Editing a minibinder against a cofactor biosynthesis domain

A glycine, with no side chain to shield its backbone, sits among the largely nonpolar residues of this binding site. The target is a dinitrogenase iron-molybdenum cofactor biosynthesis domain-containing protein from a Gammaproteobacteria bacterium.

Target sequence: MHWHLVRISGLLIWVNDFLAPDGEYCHMTVLTINLDKSQSDAITCELGETVCAVDSLEDGCVLVEKEEFSKIVYGITADSPSLAEITNLVGLTLISTRIILIGEPGLLAERAGWCGLGVELLPNPTTDELVHGVEEKSITAIAQG

The starting binder is a helical design of 63 residues: SISSKKVIEILSKKIDKEEIKNLSKKEIRKKLFEILLEEDFSDDELIEALKIVNEIIREIEKQ

Backbone model:
Amino acid sequence: MHWHLVRISGLLIWVNDFLAPDGEYCHMTVLTINLDKSQSDAITCELGETVCAVDSLEDGCVLVEKEEFSKIVYGITADSPSLAEITNLVGLTLISTRIILIGEPGLLAERAGWCGLGVELLPNPTTDELVHGVEEKSITAIAQG
Amino acid sequence: SISSKKVIEILSKKIDKEEIKNLSKKEIRKKLFEILLEEDFSDDELIEALKIVNEIIREIEKQ
């Protein structure tokens, strides 16, 4: 195993430890935060992946510190999360972890700038949209652009 | 607004090189975000600063 030089000057962070490639260490587990039971079950049924479901961001953050998830799906409300709270969640994950916020279109529109953090916004998805979110969301974004 | 240069200056001043050597990739991003959360940024400035950090990390990973 070889340590790579971490360069702070110019913020060139090169951390490539012994397990840099994704494939061997990809996480198959999805975390859901504050989703309906039916939504979490749809993800389990359609994706064939293990789903860990929690009711609160606090419980979600505890799990993210202990485990690696490939995706996080978070049902937001007017009161949760704050910008600081979502920033903390994003910071606890790998850059490769997809964080998908679902909720009322108005709440997501107010938070459109949060795409700068790398989170994805998916307003009031159907079950199919929830399961296929990124592929359908990406296709829709390209067509609108 | 926040520039890449300013973000890099802030992080360079506050990062302890001895500490960072012992951190995993996940722990490094967490540390960078914690530093920026402590800055006196408006919400828009914070989002832009964090976006810059993520862009830098992605560029490094492409290599």
């Amino acid at each position: 195993m070889h340590w790579h030089l971490v360069r702070i000057s110019g913020l060139l962070i090169w951390v490539n430890d012994f397990l840099a490639p994704d494939g061997e260490y990809c996480h198959m587990t999805v975390l859901t935060i504050n989703l309906d039971k039916s939504q979490s079950d749809a993800i389990t049924c359609e994706l064939g992946e293990t789903v860990c479901a929690v009711d609160s961001l606090e419980d979600g953050c505890v799990l993210v510190e202990k485990e690696e998830f490939s995706k996080i799906v978070y049902g937001i409300t007017a009161d949760s999360p704050s910008l600081a709270e979502i920033t903390n969640l994003v910071g606890l994950t790998l850059i490769s972890t997809r964080i998908i916020l679902i909720g009322e279109p108005g709440l997501l529109a107010e938070r459109a700038g949060w795409c700068g953090l790398g989170v994805e916004l998916l307003p009031n998805p159907t079950t199919d949209e929830l399961v296929h979110g990124v592929e359908e969301k990406s296709i829709t974004a390209i067509a609108q652009g | 607004s926040i520039s890449s240069k300013k973000v890099i200056e802030i992080l360079s001043k506050k990062i302890d090189k001895e500490e960072i050597k012992n951190l995993s990739k996940k722990e490094i991003r967490k540390k960078l975000f914690e530093i920026l959360l402590e800055e006196d940024f408006s919400d828009d400035e914070l989002i832009e600063a964090l976006k810059i950090v993520n862009e830098i990390i992605r560029e490094i990973e492409k290599q």

All structures and binding effects here are model predictions, and experiments might show something different. At the start, the binder's third helix lies across that glycine, target Gly91, while its fourth runs past target Leu83, Leu117 and Ile95. Each step edits the best design so far.

1. Would R29N/D43E leave predicted binding unaffected? Result: No, it drops sharply, and the edits are discarded. Binder Arg29 originally hydrogen-bonds to target Thr93 and the Val90 backbone, while binder Asp43 rests against target Leu83. The variant cannot be placed reliably. Asparagine is plausibly too short to reach arginine's partners, though either edit could be responsible.

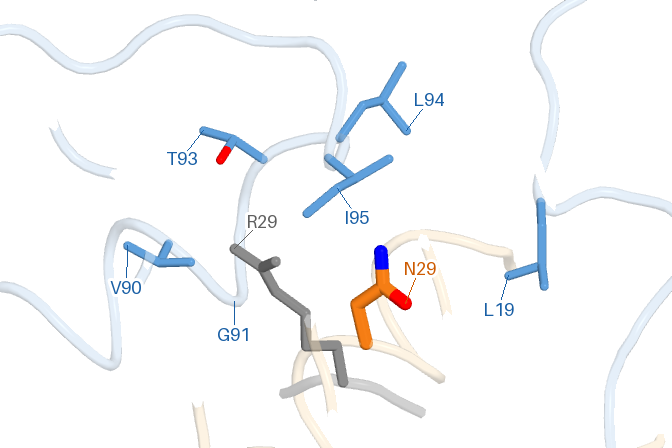
R29N near target Val90, Thr93 and Ile95, with the old side chain gray, the new one orange and target residues blue. Dashes in these pictures mark polar contacts in a single prediction; the discussion ignores those that don't recur across predictions.

2. Statement: I8L/I28M would impair predicted recognition of the target. True? Result: Not true; it stays about level, and the starting design stands. Binder position 8 loses its contact with target Leu11, position 28 has no lasting contact either way, and binder Arg29 loses its hydrogen bond to target Thr93. Those lost contacts appear dispensable here.

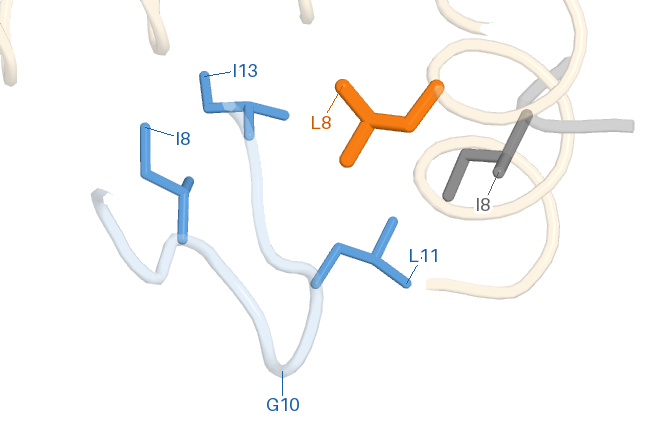
I8L beside target Ile8, Leu11 and Ile13.

3. Is the S12V/K51N variant predicted to bind more tightly than the best design so far? Result: No, far less tightly, so it is dropped. Binder position 12 stays disengaged, and Asn51 touches target Gly116 as lysine did. The binder shifts, bringing its Glu61 against target Ile95. These contacts do not explain so large a loss.

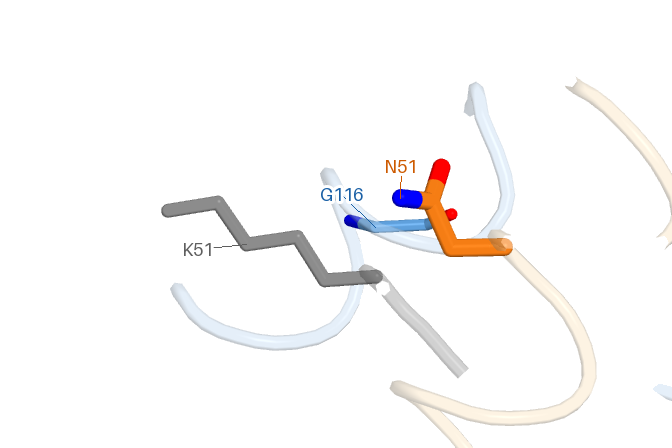
K51N beside target Gly116.

4. Is I15P/L23E an upgrade for predicted binding? Result: No, it is a downgrade and is not kept. Neither of these binder loop positions holds the target before or after. Yet the binder moves, and its Lys26 loses the salt bridge to target Glu68, along with contacts to target Leu92 and Thr93. A rigid proline or a new charge may reshape the loops that position the helices.

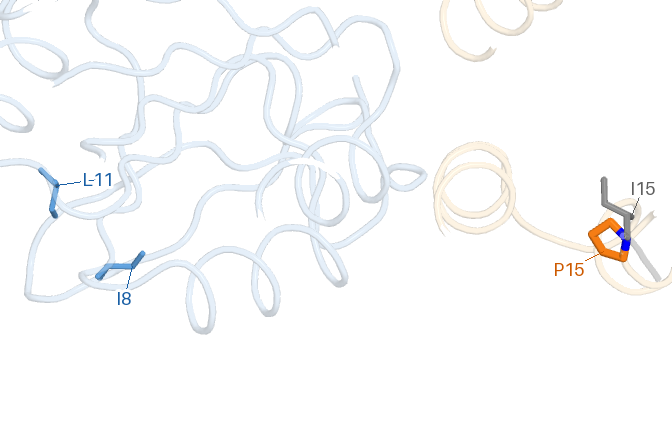
I15P with target Ile8 and Leu11.

5. Is it true that K17Y/D43Y would leave modelled binding unaffected? Result: No, it falls steeply, and both edits are set aside. Binder Lys17 has no stable target partner, whereas Asp43 touches target Leu83. A bulky tyrosine at 43 might crowd that spot, but the variant has no dependable bound structure to confirm this.

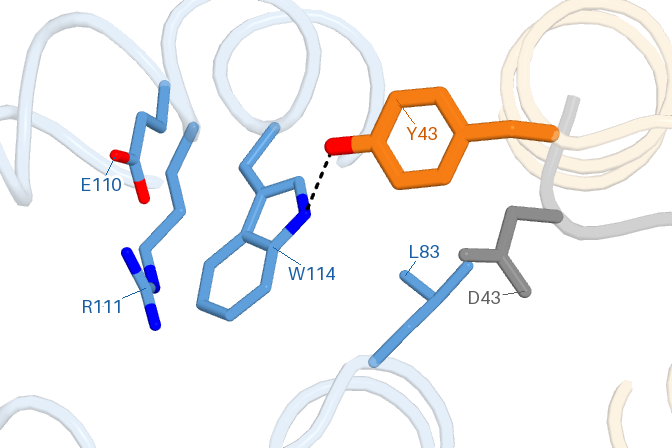
D43Y near target Leu83, Arg111 and Trp114.

6. Statement: S12D/S24K would impair computed recognition. True? Result: Not true; it improves, and this becomes the best design so far. Neither binder serine engages the target; afterwards Asp12 only grazes target Leu11, and Lys24 remains free. Elsewhere, binder Lys21 settles against target Trp14, while binder Lys26 lets go of target Val64 and Leu92. The benefit may be indirect and cannot be assigned to either edit.

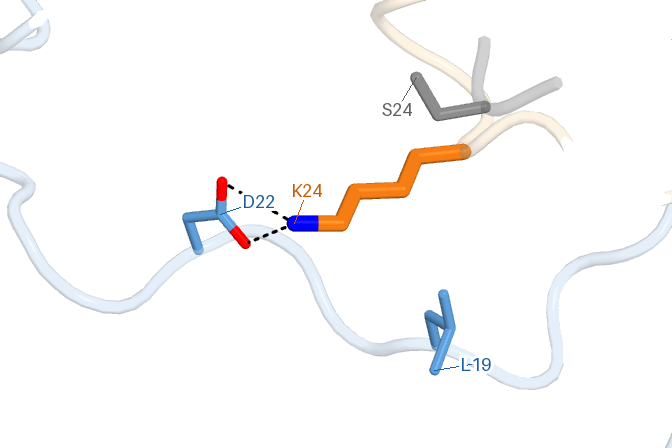
S24K with target Leu19 and Asp22.

7. Is the S1N/K25L variant expected to bind more tightly than the best design so far? Result: No, about as tightly, so it is not adopted. Binder Lys25 lies against target Val15 and forms a salt bridge with target Asp17; leucine does neither. Binder position 1 stays uninvolved. Exposed salt bridges often contribute little because water competes for the charges, which may apply here.

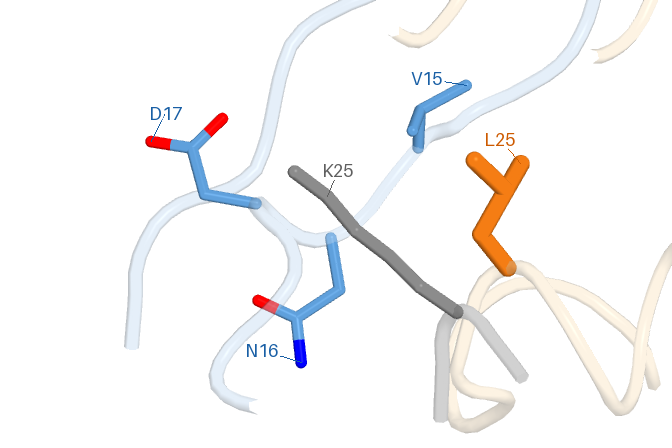
K25L beside target Val15, Asn16 and Asp17.

8. Is E9R/K25L an upgrade for modelled binding? Result: No, it is a sideways move, and nothing carries forward. Binder position 9 finds no steady partner with either charge. Leu25 again gives up target Val15 and Asp17, and binder Arg29 loses a hydrogen bond to the target Leu94 backbone. Once more, binder Lys25 looks optional.

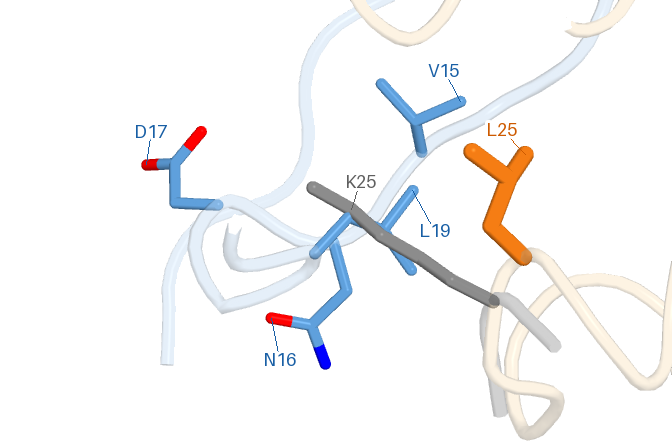
K25L with target Val15, Asp17 and Leu19.

9. Would F33M/L37F leave computed binding unaffected? Result: No, it drops a long way, and the pair is rejected. Binder Phe33 covers target Thr87, Val90 and Gly91, with binder Leu37 one turn away against target Ala84 and Thr87. No trustworthy arrangement emerges for the variant. A flat ring may suit the shallow surface over glycine yet be too bulky at 37, although this step cannot separate those effects.

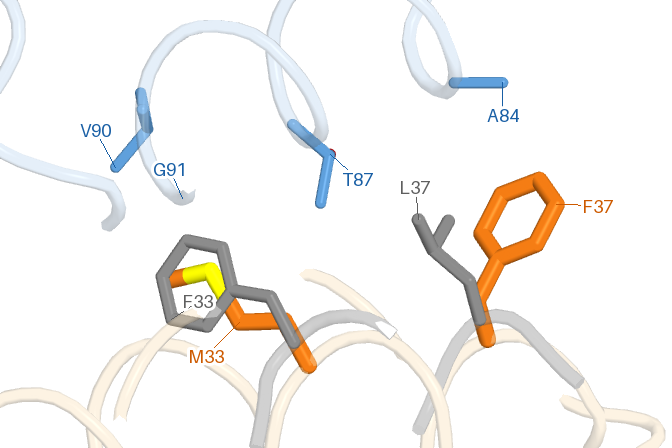
F33M/L37F against target Ala84, Thr87, Val90 and Gly91.

10. Statement: S1N/L50A would impair predicted recognition. True? Result: Not true; it improves, and both edits join the best design so far. Binder Leu50 presses on target Thr87 and Leu117, whereas alanine only brushes Leu117. Binder Lys30 gains a salt bridge to target Glu65 and a backbone hydrogen bond with target Gly91. Binder Lys26 regains the target Val64 backbone, while binder Lys51 leaves target Gly116. A smaller side chain may let the helices seat better. Binder Asn1 makes no steady contact and brought no gain in step 7, which points toward L50A without isolating it.

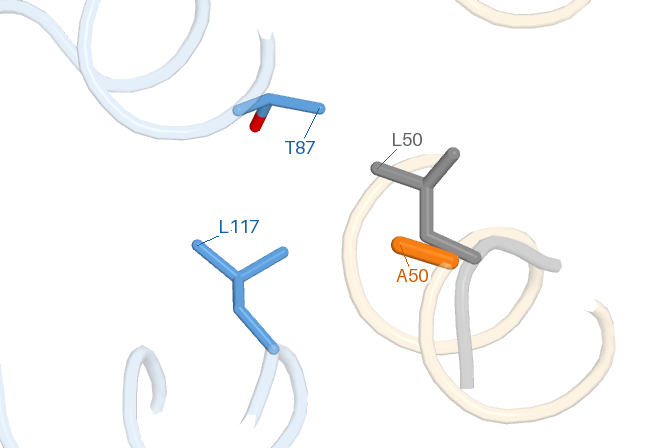
L50A beside target Thr87 and Leu117.

11. Is the K21R/E61D variant predicted to bind more tightly than the best design so far? Result: No, about as tightly, and it is left behind. Binder Arg21 lies on target Trp14 as lysine did, and binder Asp61 skims target Ile95 as glutamate did. Both edits preserve charge and contacts, consistent with the flat outcome.

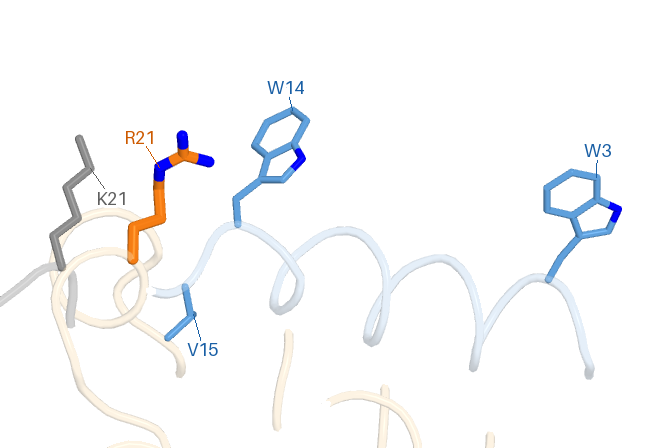
K21R near target Trp3, Trp14 and Val15.

12. Is F33N/I47N an upgrade for computed binding? Result: No, it is a large downgrade and is discarded. The edits remove the binder's ring over target Gly91 and the isoleucine that meets target Leu83, Gly113 and Gly116. The variant's placement is uncertain. Polar asparagines probably cover these nonpolar patches poorly, though each edit's share is unknown.

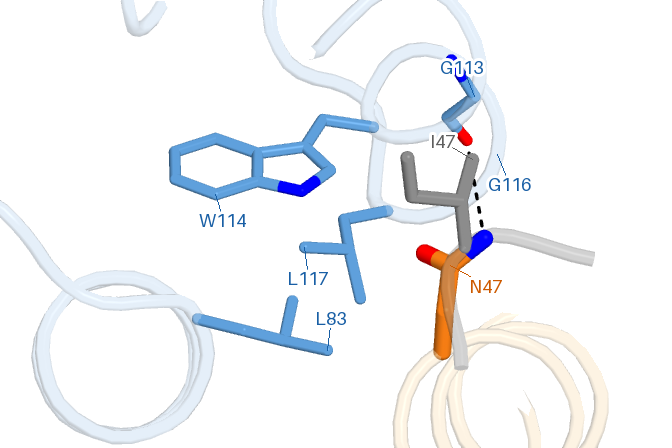
I47N among target Leu83, Gly113, Gly116 and Leu117.

13. Is it true that D12N/R29K would leave predicted binding unaffected? Result: Yes, essentially, and the best design so far stands. Like arginine, binder Lys29 hydrogen-bonds to the target backbone at Val90, Thr93 and Leu94, though its packing moves from Ile95 toward Gly91 and Thr93. Binder Asn12 trades target Leu11 for a hydrogen bond to the Gly10 backbone. Together with step 1, this suggests that binder position 29 needs a long, positive hydrogen-bond donor.

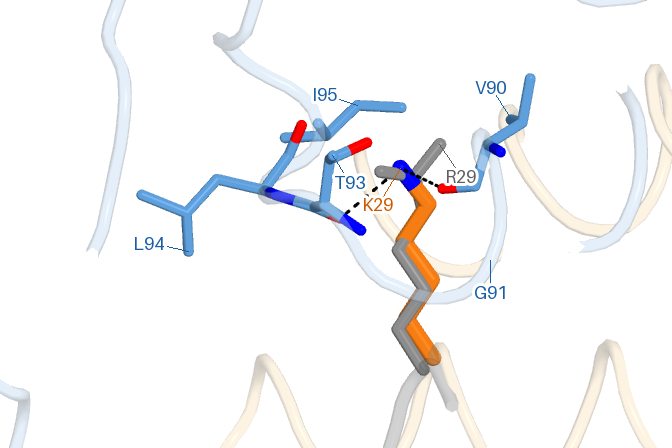
R29K beside target Val90, Thr93 and Leu94.

14. Statement: F33M/N54R would impair modelled recognition. True? Result: True, severely, so neither edit stays. Binder Met33 keeps target Gly91 but loses Thr87 and Val90. Binder Arg54 retains asparagine's contact with target Ile95 and its bond to the Leu117 backbone, and also reaches target Val90. The binder shifts, and its Arg29 loses hold of that valine. Ring loss, competition between the arginines, or both could be the cause.

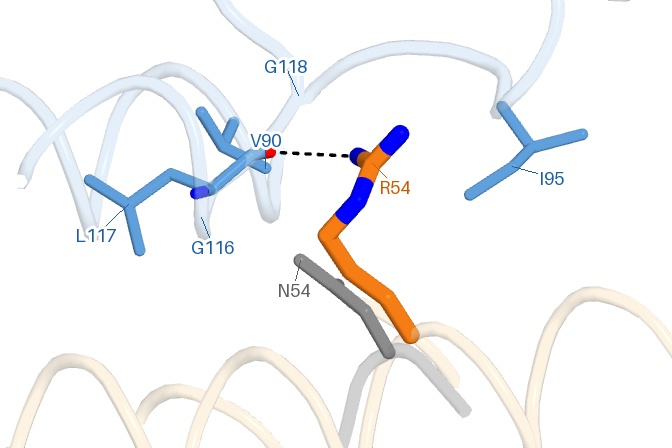
N54R near target Val90, Ile95 and Leu117.

15. Is the K26I/I47L variant expected to bind more tightly than the best design so far? Result: No, less tightly, and it is dropped. Binder Lys26 pairs with target Glu68 and hydrogen-bonds to the Val64 and Glu67 backbones; isoleucine merely rests on target Thr93 and Leu94. Binder Leu47 keeps target Leu83 and Gly113 but exchanges Gly116 for Trp114 and Leu117. The lost polar contacts seem the likelier cost, though the repacking may matter too.

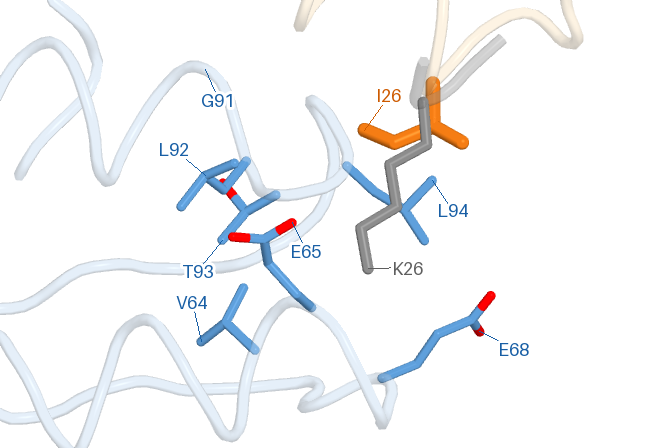
K26I near target Val64, Glu68, Thr93 and Leu94.

16. Is L23E/E61M an upgrade for predicted binding? Result: No, it is a downgrade and goes no further. Binder Met61 makes fuller contact with target Ile95 than glutamate did, while binder position 23 loses its faint touch on target Asn16. The binder shifts, its first helix meets target Trp3 and His4, and its Lys26 loses the bridge to target Glu68. Step 4 shares that loss and L23E, hinting that the leucine helps position the binder.

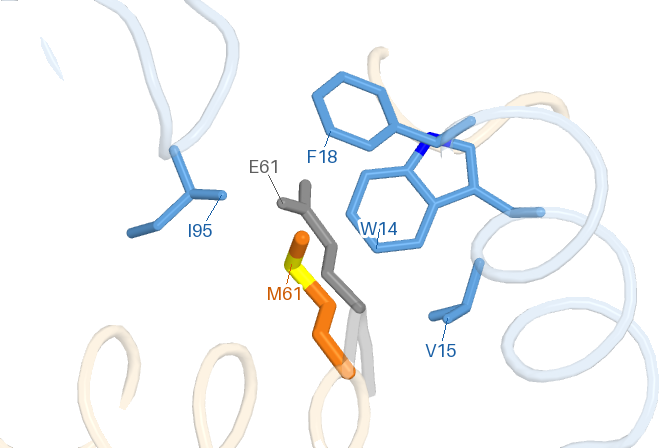
E61M with target Val15, Phe18 and Ile95.

17. Would L23A/F33L leave modelled binding unaffected? Result: No, it drops, and the edits are not kept. Binder Leu33 still meets target Thr87 and Val90 but misses Gly91, and binder Ala23 loses the slight contact with target Asn16. Binder Lys26 loses its bond to target Val64, and Lys30 its bonds to target Glu65 and Gly91. Leucine may be an incomplete substitute for the ring, though L23A could contribute.

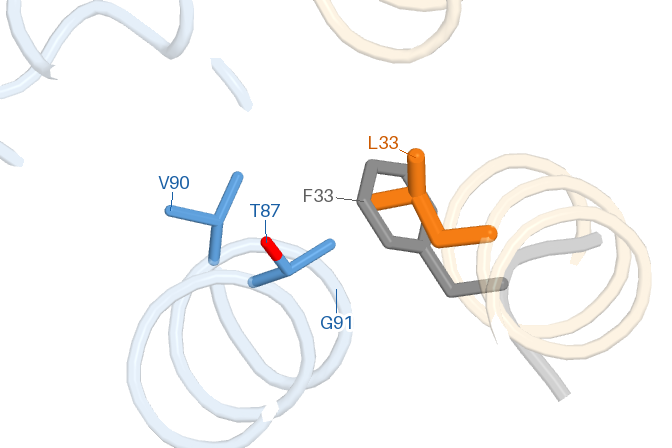
F33L against target Thr87, Val90 and Gly91.

18. Statement: D12S/I28L would impair computed recognition. True? Result: Not true; it holds about steady, and the best design so far is unchanged. Binder Ser12 touches target Leu11 more lightly than aspartate, and binder position 28 swaps a glancing contact with target Trp3 for one with Leu19. Restoring serine at little cost suggests that Asp12 is not essential.

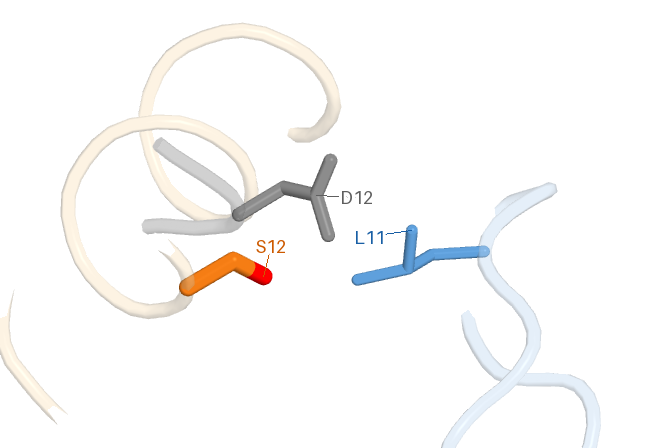
D12S beside target Leu11.

19. Is the N22D/E59V variant predicted to bind more tightly than the best design so far? Result: No, about as tightly, so it is not adopted. Binder position 22 loses a marginal contact with target Trp3, and position 59 leaves target Ile8. The binder shifts, breaking the salt bridge from its Lys26 to target Glu68. That bridge alone is therefore unlikely to explain steps 4, 15 and 16.

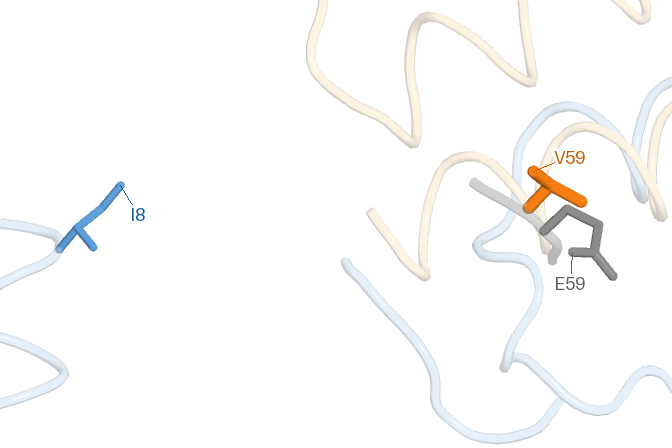
E59V beside target Ile8.

The best design overall comes from step 10, carries S1N/S12D/S24K/L50A, and is predicted to bind far better than the start: NISSKKVIEILDKKIDKEEIKNLKKKEIRKKLFEILLEEDFSDDELIEAAKIVNEIIREIEKQ

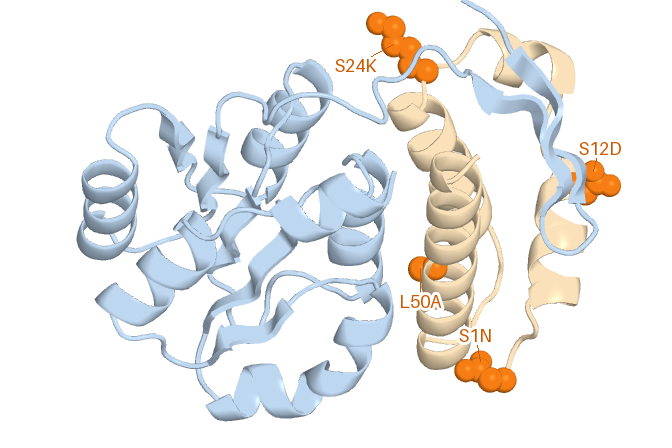
The whole final complex, with the target pale blue, the binder pale orange and side chains that differ from the start as orange spheres.

What does this target want from a binder? Since every edit came paired, the lessons are inferences. The predictions favor a nonpolar center: binder Phe33 over target Thr87, Val90 and Gly91, binder Leu37 beside target Ala84, and binder Ile47 against target Leu83, Gly113 and Gly116. Nearby, they favor a small side chain at binder position 50.

Around that center, they favor long, positive side chains. Arginine or lysine at binder position 29 reaches the target backbone at Val90, Thr93 and Leu94, while binder Lys26 and Lys30 meet the acidic target stretch from Val64 to Glu68. Peripheral binder positions such as 21, 25, 28 and 59 tolerate the edits tried.

The predictions also favor keeping binder Leu23, Asp43, Lys51 and Asn54, since every variant that changes one fares worse. Above all, they argue against removing the ring at 33, putting a short side chain at 29, or placing polar residues in the nonpolar center.